Client: The target is a DUF885 family protein from Paraglaciecola, possibly just one domain of it: MKNILSFLLLLVYSSCCLAQSSVQFDTLLEEIWQYEMSVKPISATGYGIYEFDDKLSDNSPEGLAAEDQQYRLFLTKLSQIEAKSLSRNEQITLLIQQQKLQNNIDQYHYHAHYMPLTSESGFHSDLAFLPRSTRFKNISDYQNYLARLNQFPHYFEQQIYWMKQGIATGFVQPKAVLIGFENSIRSFIHT

My starting design is a 64-residue minibinder: MTEEEKLKKEFKKLFKKAKKILKKAIERNNNDYFEKFLDTEDGKEYQKVMKEMMFNLIKLIKLL

Backbone model:
Amino acid sequence: MKNILSFLLLLVYSSCCLAQSSVQFDTLLEEIWQYEMSVKPISATGYGIYEFDDKLSDNSPEGLAAEDQQYRLFLTKLSQIEAKSLSRNEQITLLIQQQKLQNNIDQYHYHAHYMPLTSESGFHSDLAFLPRSTRFKNISDYQNYLARLNQFPHYFEQQIYWMKQGIATGFVQPKAVLIGFENSIRSFIHT
Amino acid sequence: MTEEEKLKKEFKKLFKKAKKILKKAIERNNNDYFEKFLDTEDGKEYQKVMKEMMFNLIKLIKLL
Repeated sequence: MKNILSFLLLLVYSSCCLAQSSVQFDTLLEEIWQYEMSVKPISATGYGIYEFDDKLSDNSPEGLAAEDQQYRLFLTKLSQIEAKSLSRNEQITLLIQQQKLQNNIDQYHYHAHYMPLTSESGFHSDLAFLPRSTRFKNISDYQNYLARLNQFPHYFEQQIYWMKQGIATGFVQPKAVLIGFENSIRSFIHT
Repeated sequence: MTEEEKLKKEFKKLFKKAKKILKKAIERNNNDYFEKFLDTEDGKEYQKVMKEMMFNLIKLIKLL
């Protein structure tokens, strides 16, 4: 009886420790997700998250630097979690999140923002497809979209600024990518 | 007038037209209309204007 009770108490303590660590990890994951949606409002709309439908991303030098700093902070916070205290599924999620954050940090460091267009996608397709993913159910939704539309000229100026930096530094897309880009635009015009 | 100035002027015209279409939709103040926007005459015109803006933007990018 004594050995059975001690075993049961150990199981309860172990379950409480795992639950505490799981809550701390889930809280950090939610913080990371909310931040990502806040700085990528077009992506948020595509996920059915309409909280940021009145916004576009801030692609200024200062805005991108602030994102890099925040991703580095999150990566540090994730590194402080004791992986042994997590379930196996949570350990897999931890590794995926660390890789995702490291990718964002690497893309900024290697000037991916200097080349905002590909042969099939870029800020042009994001804006062209945006109405299809936008919720249009009530007047508030339209007012949000109008506020977003009013930011388009500034958003385009930011993208052109980075493309000019790419030209000046040799970070440019291959000619084949630019041909595909032109063809994607022509397709949109004719449909 | 330079080609760049012509393209910037055309961009401003298209942008103003896109905003006018959205403001007109807001003035309707009708939830059924809001929900079906892309299939309305206004929604179709808006999508055409957006496509023309993207084409105009590509011409500007080619001048870089």

What is the site like?

Consultant: It is largely helical and hydrophobic. The binder's first helix lies along target L146, L149 and P153, its connecting loop meets F136 and Y142, and its second helix reaches F156, I185 and F188. Here, residues numbered above 100 are the target's and the rest are the binder's. All structures and outcomes are computed, with no experiment behind them.

Client: Does the first candidate, F15K+I58E, bind more tightly or more loosely than the start?

Consultant: Far more loosely, by prediction. K15 keeps the neighbours of F15 and hydrogen-bonds to N150, while E58, in the second helix, loses F181. Putting charges against hydrophobic surface probably costs more than that bond returns.

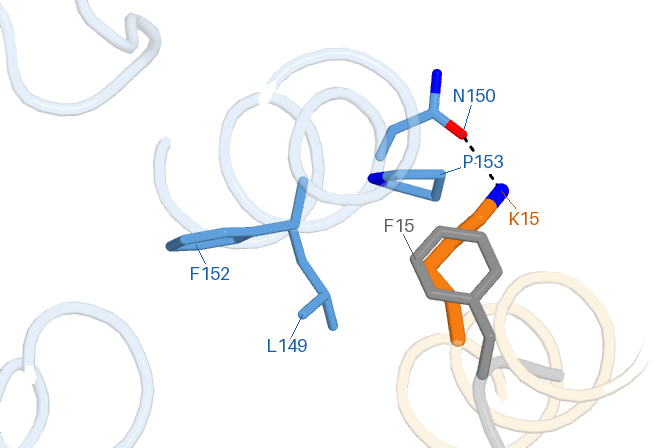
F15K beside target L149, N150 and P153, with the old side chain gray, the new one orange and target residues blue. Dashes in these pictures mark polar contacts in a single prediction; a bond that most other predictions lack is treated as absent in the text.

Client: Would F15K+L57T leave binding unaffected?

Consultant: No, predicted binding drops sharply. F15 rests on L149 and P153, and L57 on F156. With both replaced, no reliable bound arrangement emerges, so there are no new contacts to interpret.

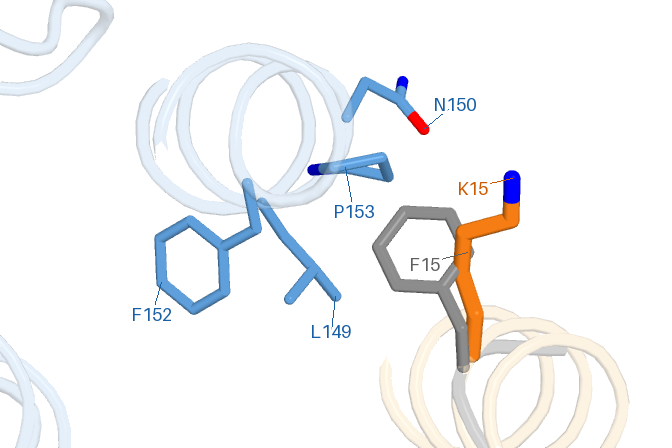
F15K laid onto the earlier pose, near target L149, N150 and P153.

Client: Does F15Y alone hold the target more firmly?

Consultant: Yes, more firmly in the prediction. Tyrosine keeps the ring against L149 and P153 and adds hydrogen bonding to the backbone of L149 and N150. An aromatic ring with a polar tip seems to suit this spot. This becomes the working design.

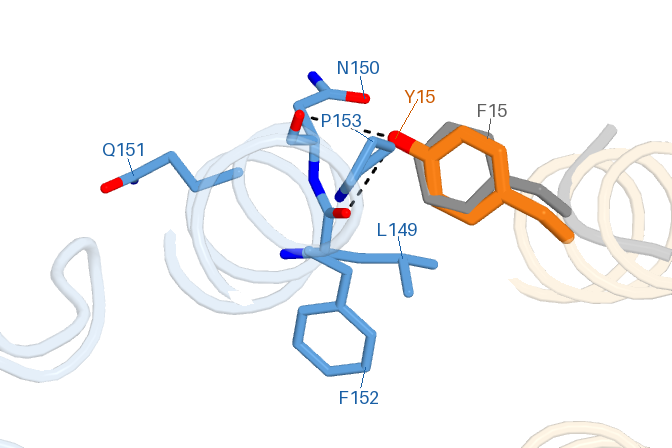
F15Y with target L149, N150 and P153.

Client: Is Y15K+F34L tighter or looser than the working design?

Consultant: Looser, as modelled. K15 gives up the ring and its backbone hydrogen bonds, whereas L34, in the loop, preserves the contacts with N138, I139 and Y142. That points toward the lysine without isolating it.

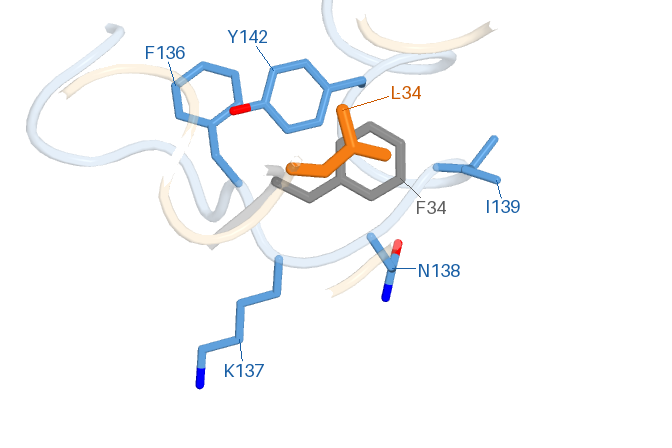
F34L with target N138, I139 and Y142.

Client: Is it true that F11N makes no difference?

Consultant: No, binding is expected to fall. F11, in the first helix, lies against F156. The smaller, polar asparagine finds no lasting partner, so the missing aromatic contact is the likely cause.

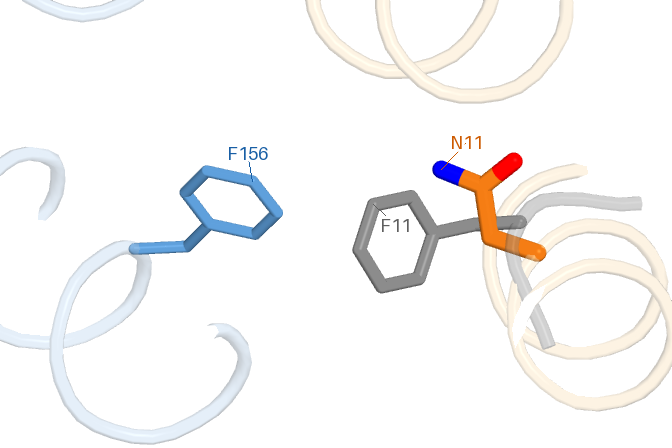
F11N beside target F156.

Client: I'm curious whether F34W+Q47R gives a firmer hold.

Consultant: No, the predicted hold is much weaker. W34 trades N138 and I139 for P131 and F136, and the loop loses backbone hydrogen bonds to Y142 and F136. R47 reaches F188, where Q47 has no stable contact. The bulkier ring may displace the loop, but either replacement could be responsible.

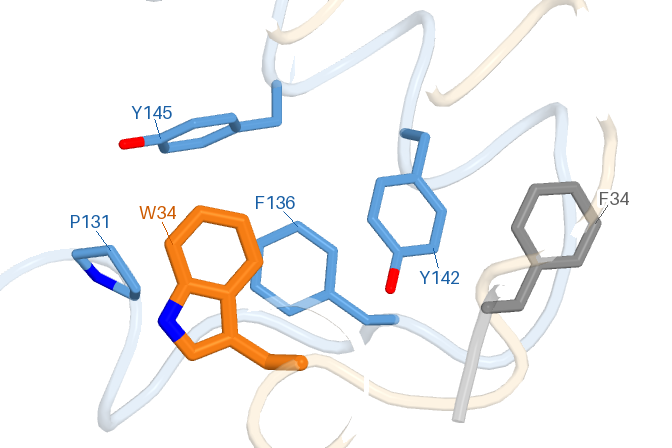
F34W with target P131, F136 and Y142, the old binder laid onto the new pose.

Client: Which way does A18Y+N29V move binding?

Consultant: Strongly downward, the prediction says. In the first helix, A18 only grazes L149 and N29 touches I139. Tyrosine might crowd that space, but the candidate yields no dependable complex to show it.

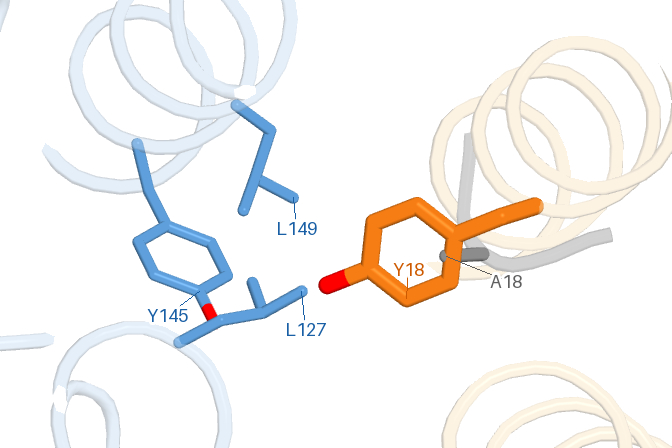
A18Y near target L127, Y145 and L149.

Client: Would binding stay the same with F37L+K51H?

Consultant: No, it is predicted to rise. F37 touches only Y142, while L37 also reaches F136 and makes a backbone hydrogen bond to Y142, as other loop bonds rearrange. K51 sits near the like-charged R132; the mostly neutral H51 stays on F188 and hydrogen-bonds to its backbone. Better loop fit and less repulsion may both help. Both replacements join Y15 in the working design.

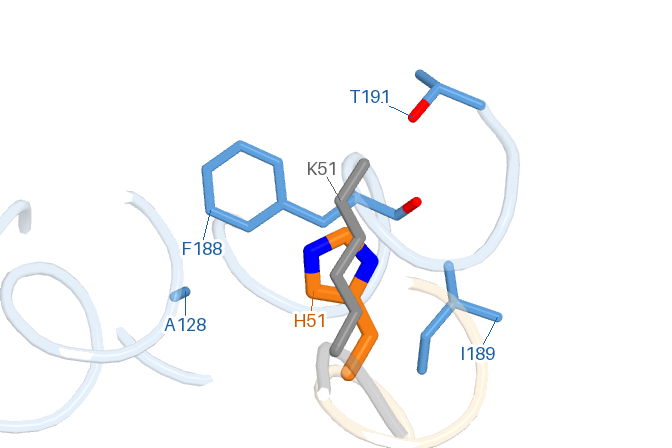
K51H with target A128, F188 and I189.

Client: Does Q47M strengthen the hold?

Consultant: No, it is modelled as about equally firm. In the working design, Q47 in the second helix hydrogen-bonds to the backbone of A128. Methionine leans on P131 instead, apparently an even trade, so Q47 stays.

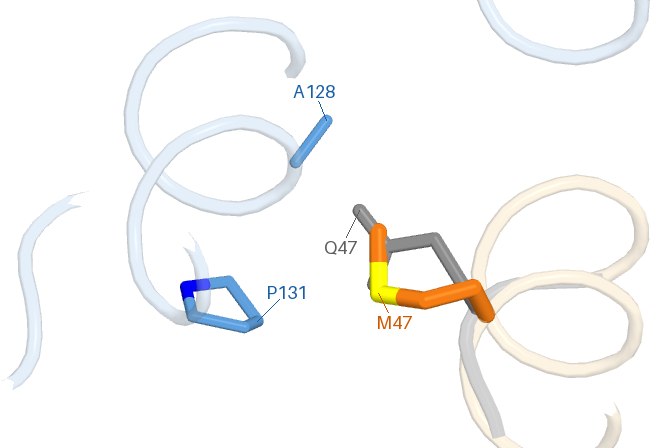
Q47M with target A128 and P131.

Client: Is K62E tighter or looser?

Consultant: Neither; predicted binding is similar. Near the second helix's end, K62 forms a salt bridge with E182. E62 puts a like charge there, but it touches L178, and K59 takes over the bridge, which may compensate. K62 stays.

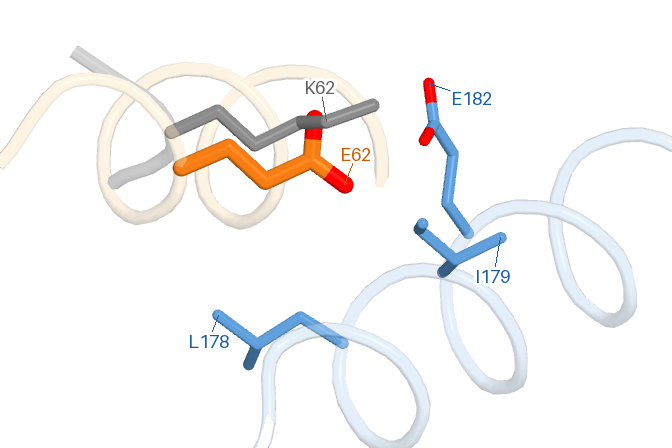
K62E with target L178, I179 and E182.

Client: Does K59Q leave binding unaffected?

Consultant: Yes, essentially, in the prediction. K59 has no persistent partner. Q59 hydrogen-bonds to E182 while K62 stops lying against it, with no evident net benefit, so K59 remains.

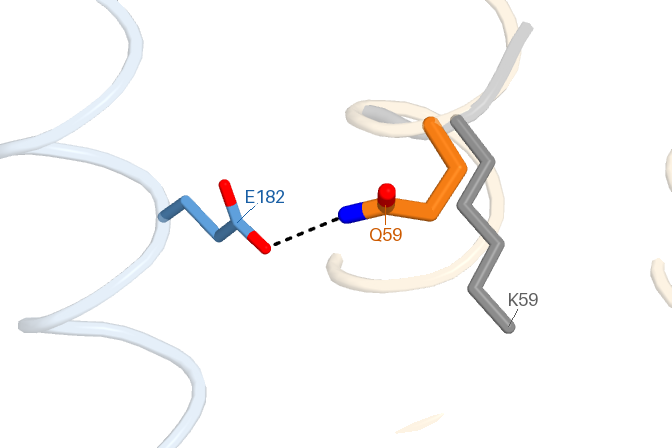
K59Q beside target E182.

Client: Is the target held more firmly with L57Q?

Consultant: No, about as firmly, by computation. L57 touches F123 and F156, and glutamine retains only F156, which may be enough. The working design is unchanged.

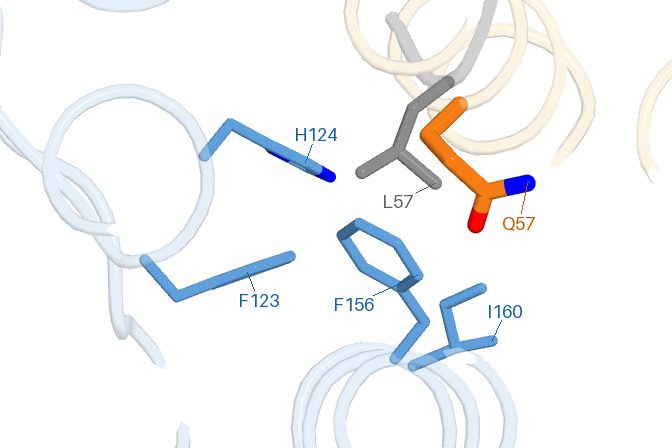
L57Q with target F123, F156 and I160.

Client: Does N29L+L37F tighten or loosen binding?

Consultant: It is predicted to loosen it greatly. N29 and L37 both meet Y142, so two of that residue's partners change together. No trustworthy complex results, leaving the cause unresolved.

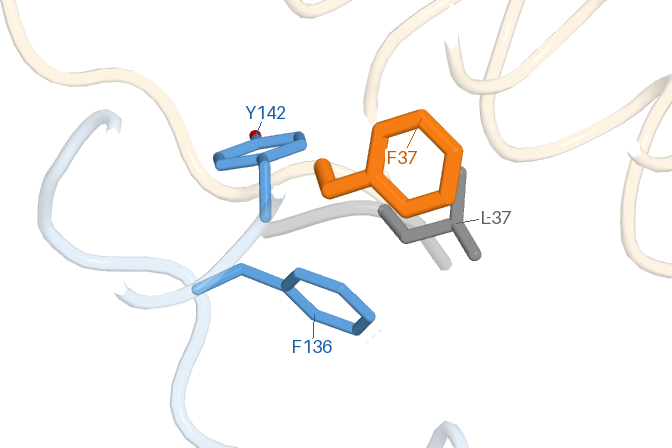
L37F near target F136 and Y142.

Client: Is binding indifferent to I61V?

Consultant: Yes, essentially, as modelled. Late in the second helix, valine touches M163 just as isoleucine does, so the extra carbon seems dispensable. I61 stays.

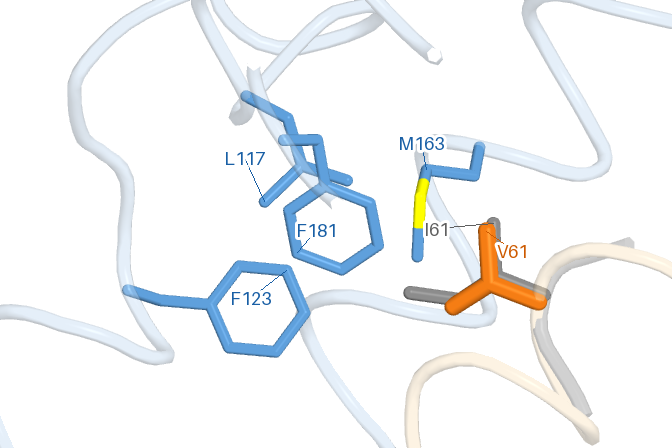
I61V with target F123, M163 and F181.

Client: I wonder whether L57T+I61G binds more firmly.

Consultant: No, about the same is expected. T57 keeps F123 and F156 and adds I160, while G61 only brushes the area around M163. This tolerance suggests that F15K drives the earlier F15K+L57T loss, though the backgrounds differ. Neither replacement is kept.

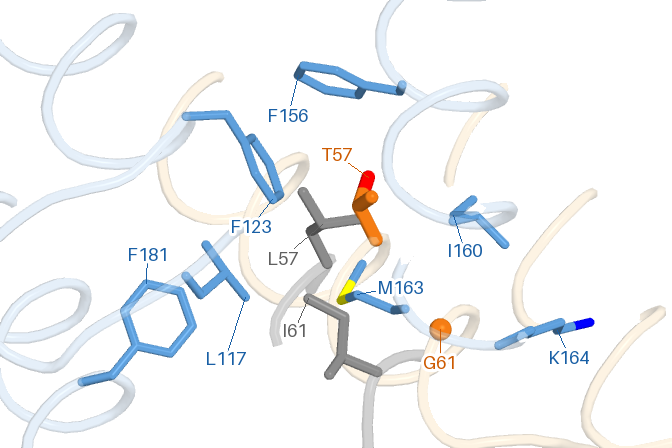
L57T+I61G with target F123, F156, I160 and M163.

Client: Is I26L+L37F tighter or looser?

Consultant: Looser, by prediction. In the first helix, I26 spans I139, Y142 and L146, but leucine reaches only Y142. F37 loses F136 and the backbone bond to Y142. Either loss could matter, so neither replacement is adopted.

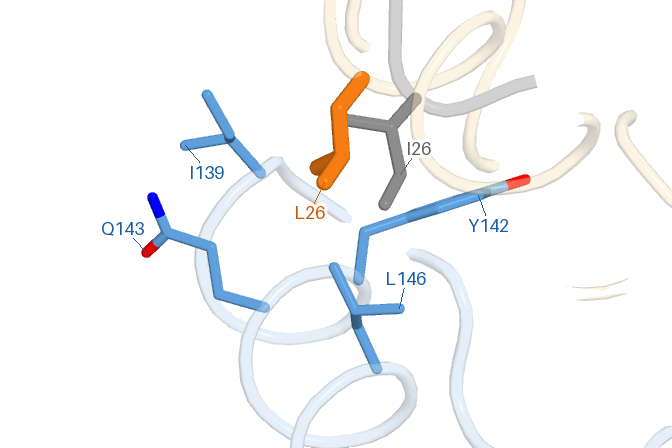
I26L with target I139, Y142 and L146.

Client: Which design comes out best overall?

Consultant: The one carrying F15Y+F37L+K51H, predicted to bind far better than the start, with a confidently modelled interface: MTEEEKLKKEFKKLYKKAKKILKKAIERNNNDYFEKLLDTEDGKEYQKVMHEMMFNLIKLIKLL

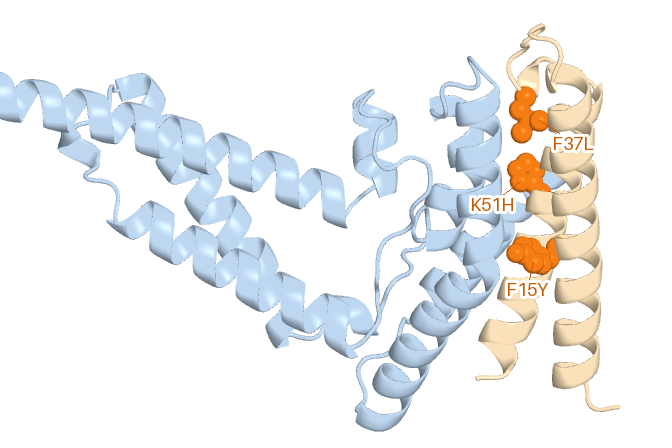
The final complex, target pale blue and binder pale orange, with side chains that differ from the start as orange spheres.

Client: So what does this target want from a binder?

Consultant: The predictions favor broad hydrophobic contact, supported by hydrogen bonds to the target's backbone. In the first helix, that means phenylalanine at 11 against F156, tyrosine at 15 against L149 and P153, and probably isoleucine at 26 beside Y142. They favor leucine at loop position 37, against F136 and Y142, together with histidine at 51 on F188. Hydrophobic M54, F55 and I58 cover the region around I185, though none is varied alone. Positions 47, 57, 59, 61 and 62 tolerate some changes without gaining from them.

They disfavor asparagine at 11 and every candidate with lysine at 15. Glutamate at 58, tryptophan at 34, arginine at 47, tyrosine at 18, hydrophobic replacements at 29 and a return to phenylalanine at 37 also call for caution, although each fares poorly only as part of a pair.